Mutations in a minibinder designed against the flagellar secretion chaperone FliS

Target, bacterial FliS: MDQRRHAERTYHSVRVKTASGPRVILMFYEGGLKAAGLAKRKIIEGNIREAYKYRGKLLCVLSGLLSSLTVEAGHKEVNSFLFLYSYMSKLAREAQIDKQDHASFDEIMRILTELRSSWQRMLVDNGIV

Starting binder: MSEEEEEKVDKAPDVLGDINAAKYMYEDGIITKEEYEKFLAENEEDKKEYKKIFRKFVKGEDLEEEE

A model of the two together, with the target as the first chain:
Amino acid sequence: MDQRRHAERTYHSVRVKTASGPRVILMFYEGGLKAAGLAKRKIIEGNIREAYKYRGKLLCVLSGLLSSLTVEAGHKEVNSFLFLYSYMSKLAREAQIDKQDHASFDEIMRILTELRSSWQRMLVDNGIV
Amino acid sequence: MSEEEEEKVDKAPDVLGDINAAKYMYEDGIITKEEYEKFLAENEEDKKEYKKIFRKFVKGEDLEEEE
């Protein structure tokens, strides 16, 4: 039956929505928060090379989060994650490291904190942790 | 996932992030073309290894070994 198969596909899409294991996503939120904080610190300190390195780490984390999403039509939760990950990636790329522009990393840290909290609640609600 | 694999997943953003940083530092004039090319050559094998780790464990792809 098409509705039964659709329901099973939807259930599998939720499980594949973040194709990497739930611990990997949490690791990436934690790693992203750490990288964003260190990038901000290095910008404030005027340590340009280190700021580039921590932004690079952050961009890689965001790329991984983007890549972990399964993009399927009609999955509104995926669209919200896609938007936020893309937005944070844009903020990090466009930050003017040489001009003491740490505000972008403050915003990224705020967003990642909310995502981490939401992700942890979802894991608890699904009996994972 | 084994502890060894988990460690590599945790390390992947560091390795791939350094490559990303080198690219931007070169584009922004922080390092020279020669420095950038040397860095890429020195990290070619790490880049290949950690991209596979990234695809397998972060993207969830079931990778077959390619030569």

The site is a largely helical surface of FliS. Binder helix 1 runs from target Arg23 and Met27, past Phe28, Cys60 and Lys57, to Tyr52 and Arg49, while helix 2 lies against target Phe28, Gly64 and Ser67. All structures and binding effects are model predictions, and experiments might show otherwise. Each variant carries mutations in the binder and is compared with the incumbent, the best design so far.

1. L16I+Y24F alters Leu16, which rests on target Cys60, and Tyr24, which lies against target Tyr52. Built from the starting design, it is predicted to be much the weaker binder. No reliable bound structure emerges. Both mutations look conservative, but either the altered branching or the missing hydroxyl could matter.

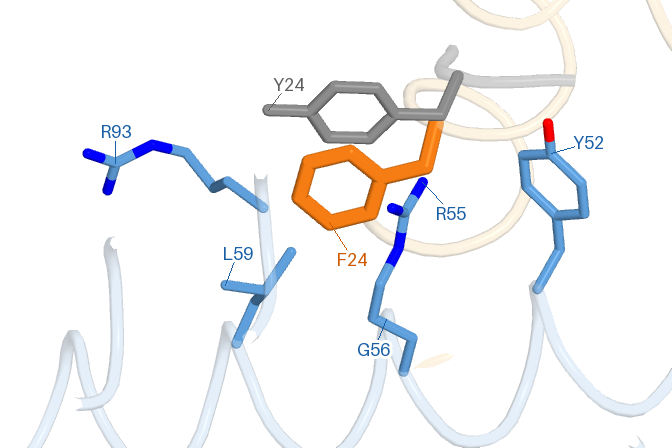
Y24F overlaid on the incumbent's pose near target Tyr52, Leu59 and Arg93, with the old side chain gray, the new one orange and target residues blue. Throughout, dashed lines are the polar contacts of just the one model drawn; only those that persist from model to model count as bonds in the text.

2. E5S+P13F replaces Glu5, which has no steady target contact, and Pro13, which meets target Phe28, Cys60 and Val61. The change greatly increases predicted affinity, and this variant becomes the incumbent. Phe13 keeps the same partners and Ser5 remains unengaged. Binder Val58 gains target Ser68, while Glu6, Val9 and Asp10 each lose an interaction. Phenylalanine plausibly fills the hydrophobic patch better and regularizes the helix, although it is not tested alone.

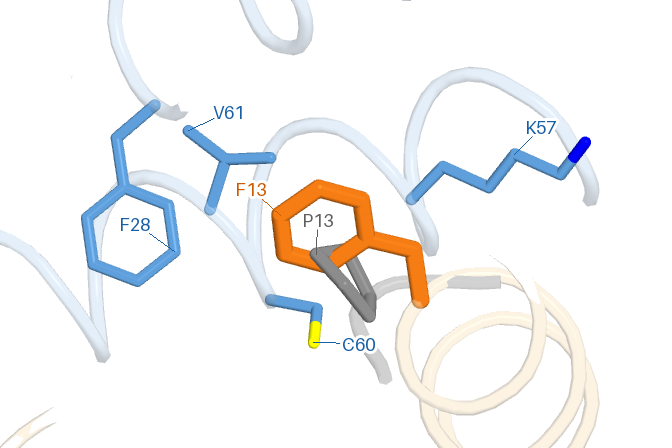
P13F among target Phe28, Lys57, Cys60 and Val61.

3. A21E+D28N changes Ala21 and Asp28, both against target Tyr52, to which Asp28 also hydrogen-bonds. The predicted effect is a large impairment. The complex cannot be modelled with confidence. Glutamate may crowd the space that alanine occupies, or neutral asparagine may accept the tyrosine's hydrogen bond less well.

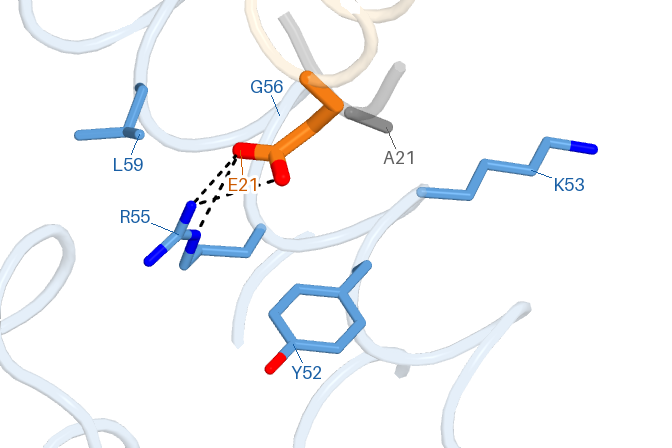
A21E beside target Tyr52, Lys53 and Gly56.

4. E6D+A12F shortens Glu6, which lies on target Met27, and enlarges Ala12, which only grazes target Cys60. The variant is expected to bind far more weakly than the incumbent. Asp6 retains Met27, Phe12 finds no stable partner, and binder Phe54 loses target Phe28 and Cys60. The added ring may disturb how the binder's helices sit together.

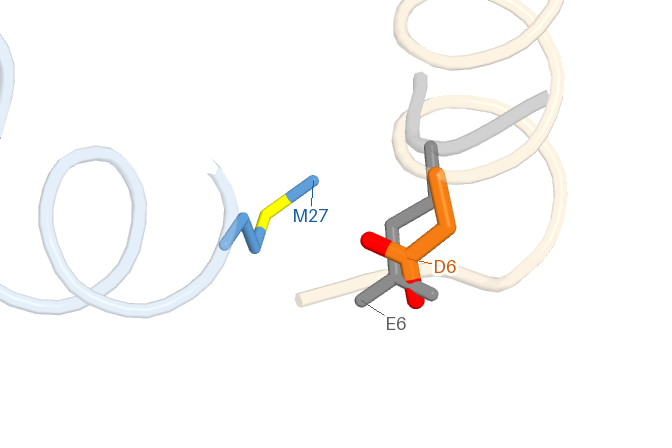
E6D next to target Met27.

5. D28N+I31Q mutates Asp28, the hydrogen-bond partner of target Tyr52, and the loop residue Ile31, which brushes target Arg49. Together they sharply decrease computed affinity, leaving no dependable binding mode. D28N recurs from variant 3, which suggests that the carboxylate matters, but the accompanying mutation could be responsible each time.

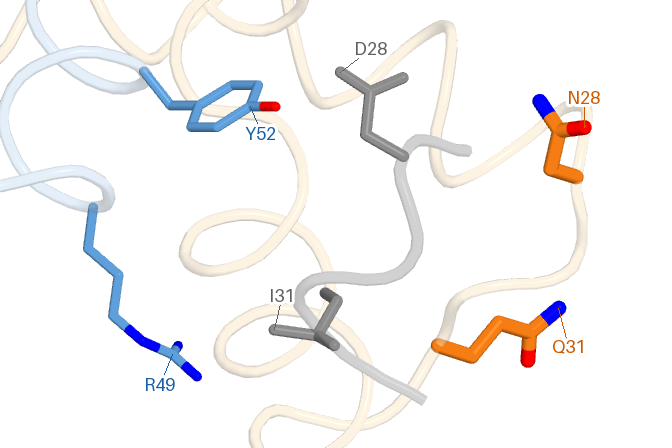
D28N+I31Q overlaid on the incumbent's pose at target Arg49 and Tyr52.

6. N20Q lengthens Asn20, which sits over target Gly56. For predicted binding, it is probably a wash, and the incumbent stays. Gln20 keeps Gly56, and binder Tyr24 picks up target Leu59. There appears to be room for a longer amide, but little to gain from it.

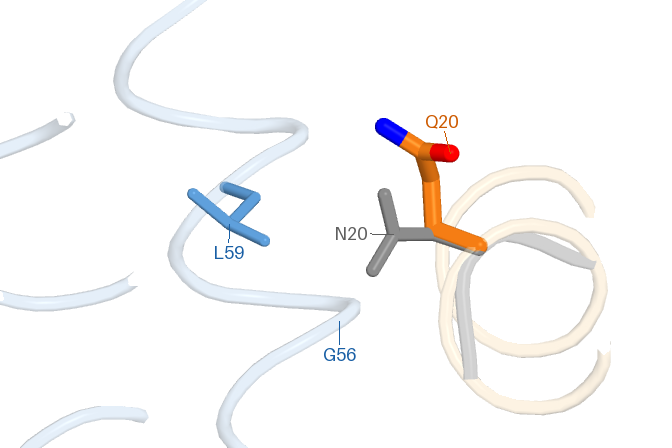
N20Q near target Gly56 and Leu59.

7. G17Q adds a side chain at Gly17, which lightly touches target Lys53, Gly56, Lys57 and Cys60. The variant is predicted to be the weaker binder. Gln17 reaches target Lys57, Cys60 and Val61, and binder Asp18 forms a salt bridge to Lys57. However, binder Leu16 loses target Cys60, Asn20 shifts from target Gly56 to Cys60, and Glu6 leaves target Met27. Glycine probably permits a close approach of the helices that glutamine disrupts.

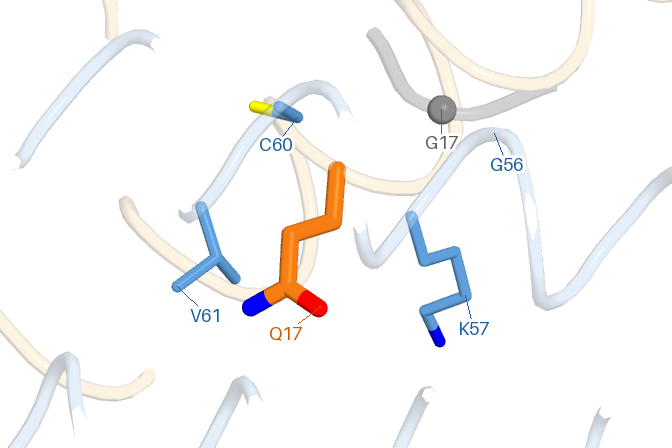
G17Q facing target Gly56, Lys57, Cys60 and Val61.

8. D18I+I30E replaces Asp18, in marginal contact with target Lys53, and Ile30, which leans on target Tyr52. The change strongly reduces expected affinity, and the binder's placement becomes uncertain. Removing an acid near a lysine and putting a charge against an aromatic ring are both plausible costs.

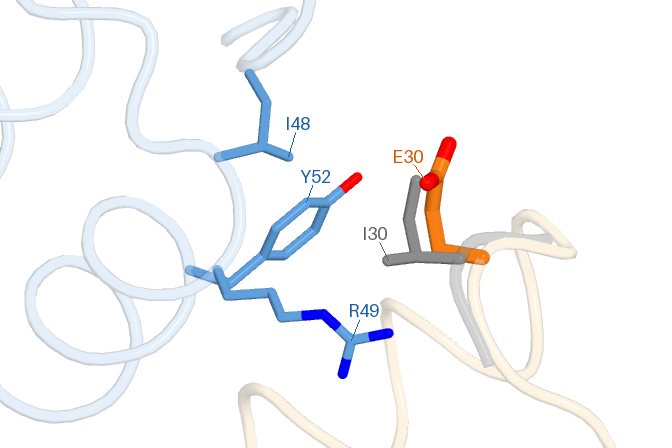
I30E overlaid on the incumbent's pose beside target Ile48, Arg49 and Tyr52.

9. M25S+F57I trims Met25, which covers target Arg49 and Tyr52, and Phe57, which contacts target Val24 and Met27. A large impairment of binding is predicted. Ser25 scarcely reaches Tyr52, while Ile57 meets target Phe28 and makes a backbone hydrogen bond with target Ser20. Helix 1 contacts rearrange, with binder Leu16 losing target Cys60. The loss of methionine's nonpolar surface is a likely contributor, though Ile57 may share the cost.

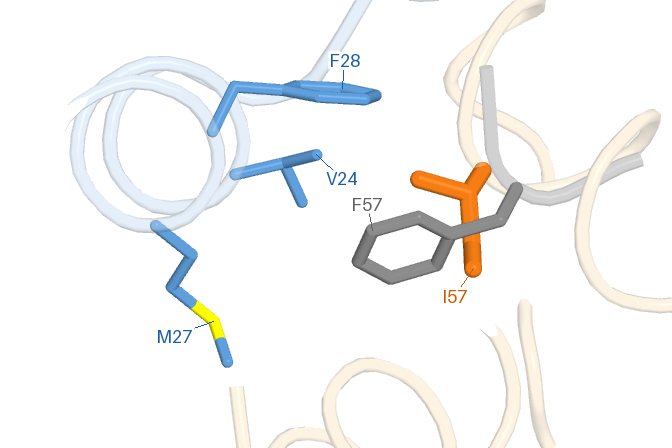
F57I near target Val24, Met27 and Phe28.

10. F57M+V58T changes Phe57, on target Val24 and Met27, and Val58, which touches target Phe28, Gly64, Ser67 and Ser68 and hydrogen-bonds through its backbone to target Ser20. The variant is modelled as about equal in affinity to the incumbent, which is retained. Met57 contacts Val24 and Phe28, and both new residues have backbone hydrogen bonds with Ser20. Thr58 gives up Ser67 and Ser68, so small gains and losses may cancel.

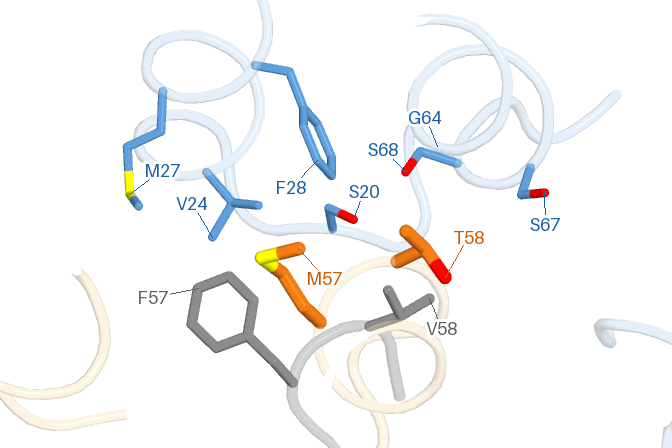
F57M+V58T among target Ser20, Val24, Phe28, Gly64 and Ser67.

11. V9I+F57A enlarges Val9, on target Met27, and shrinks Phe57, on target Val24 and Met27. The change increases predicted affinity, giving a new incumbent. Ile9 stays on Met27, Ala57 trades the ring's packing for a backbone hydrogen bond with target Ser20, and binder Glu6 regains its salt bridge to target Arg23. Isoleucine may cover Met27 better, or alanine may relieve crowding; the two effects cannot be separated.

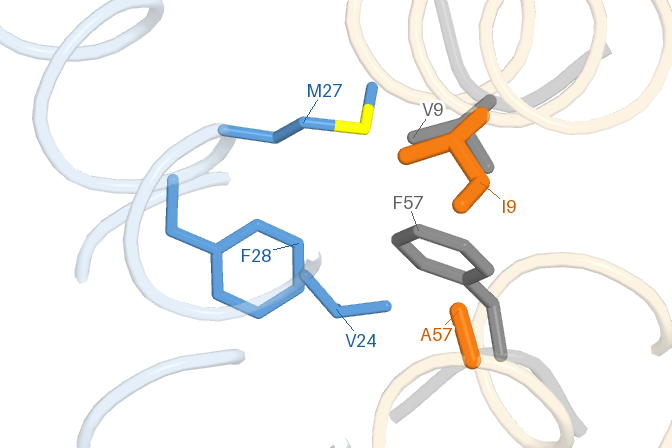
V9I+F57A beside target Val24, Met27 and Phe28.

12. A12D+M25R puts charges at Ala12, at the edge of target Cys60, and Met25, against target Arg49 and Tyr52. A severe loss of binding is the prediction, and no credible complex is obtained. Arg25 could be repelled by Arg49, and Asp12 could be poorly solvated between the helices.

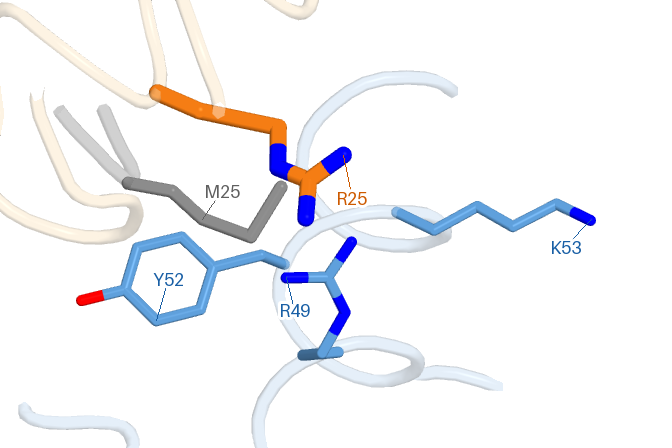
M25R overlaid on the incumbent's pose near target Arg49, Tyr52 and Lys53.

13. N20I replaces Asn20, now in contact with target Gly56 and Leu59. The variant is predicted to be the stronger binder and becomes the incumbent. Ile20 keeps both partners and adds target Cys60. Binder Tyr24 gains target Leu59 and Asp18 forms a salt bridge with target Lys53, while Ala21 leaves target Tyr52. Since glutamine made little difference here, the benefit probably comes from matching a nonpolar side chain to a nonpolar surface.

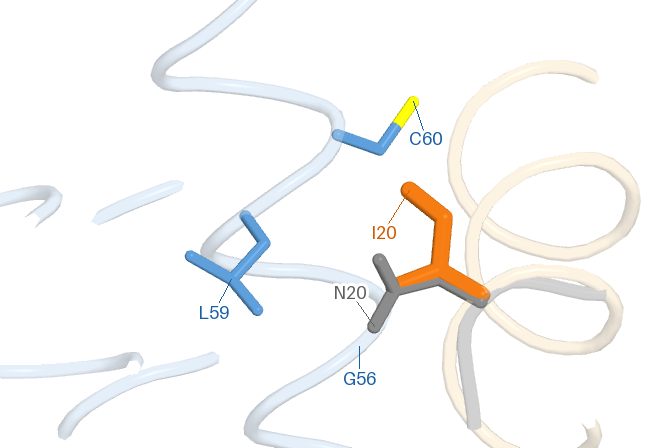
N20I against target Gly56, Leu59 and Cys60.

14. E6L+G17S mutates Glu6, which pairs with target Arg23 and lies on Met27, and Gly17, close to target Lys53, Gly56, Lys57 and Cys60. The change markedly lowers computed affinity. Leu6 keeps Met27 but cannot form the salt bridge, and Ser17 presses on Lys57. Binder Asp18 loses target Lys53, and Phe54 loses target Phe28. As in variant 7, a side chain at position 17 may unsettle the fit, here perhaps compounded by the lost charge.

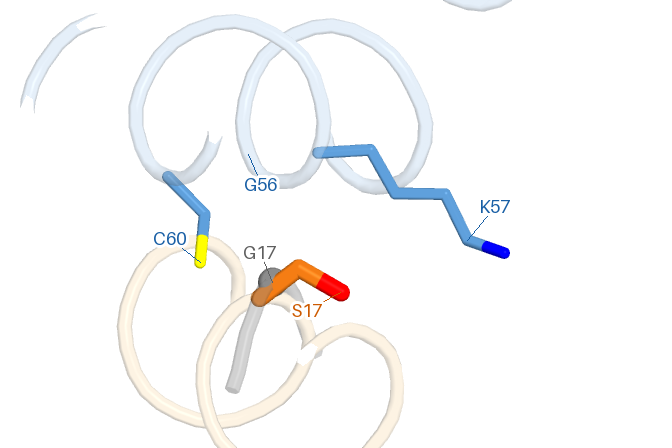
G17S facing target Gly56, Lys57 and Cys60.

15. F54Y+A57H alters Phe54, which rests on target Phe28, Cys60 and Gly64, and Ala57, which skims target Ser20 and Val24. The expected result is a large impairment. Tyr54 hydrogen-bonds to target Ser63 and the Gly64 backbone but leaves Phe28 and Cys60. His57 makes a backbone hydrogen bond with Ser20, while binder Val58 loses its backbone-to-backbone bond with that residue and its contact with target Ser67. The new polar interactions apparently fail to repay the lost packing.

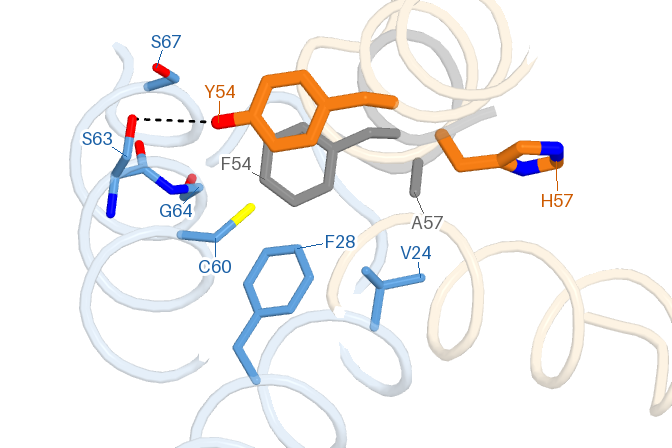
F54Y+A57H among target Val24, Phe28, Cys60, Ser63 and Gly64.

16. F13D+I20Y replaces Phe13, on target Phe28, Lys57 and Val61, and Ile20, on target Gly56, Leu59 and Cys60. The variant is predicted to be far the weaker binder. Asp13 makes only glancing contact with Cys60 and Val61, and Tyr20 leaves Gly56 and hydrogen-bonds to target Ser63. Binder Leu16 loses target Cys60, and Tyr24 loses target Tyr52. An acid in the hydrophobic patch is a likely cost, though tyrosine's bulk may contribute.

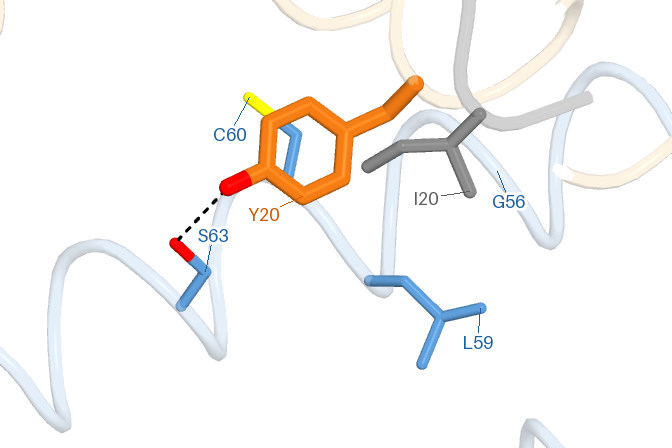
I20Y near target Gly56, Leu59, Cys60 and Ser63.

The best design overall is variant 13, which carries E5S+V9I+P13F+N20I+F57A. It has a confidently modelled interface and is predicted to bind far more strongly than the starting design.

Final binder: MSEESEEKIDKAFDVLGDIIAAKYMYEDGIITKEEYEKFLAENEEDKKEYKKIFRKAVKGEDLEEEE

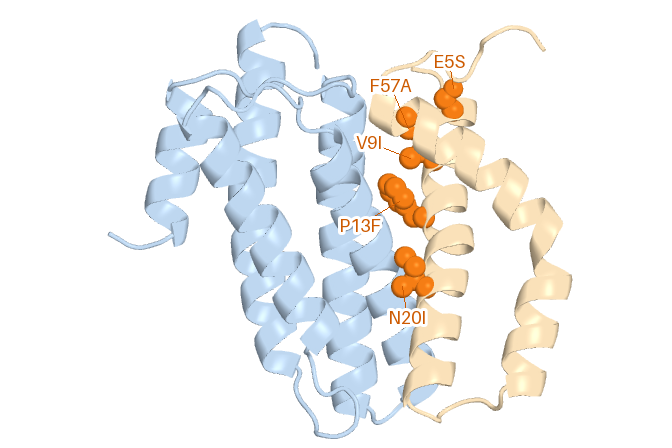
The final complex, with the target pale blue, the binder pale orange and side chains that differ from the start as orange spheres.

The predictions favor a hydrophobic center. Binder Phe13, Phe54 and Val58 surround target Phe28, while Leu16 and an aliphatic residue at position 20 cover the surface around target Cys60. Glycine is preferred at binder position 17, where the helices approach closely. At one end, binder Tyr24, Met25 and Ile30 pack around target Tyr52, with Asp28 accepting a hydrogen bond. At the other, Ile9 covers target Met27, and alanine suffices at binder position 57. Binder Glu6, Asp14 and Asp18 supply acids for target Arg23, Lys57 and Lys53, respectively.

The predictions disfavor bulk or charge at binder position 12, charge at 13, disturbance of the residues around target Tyr52, and trading nonpolar packing for hydrogen bonds to target Ser63. These cautions come from paired mutations and are less certain than the preferences at positions 17 and 20, which were tested singly.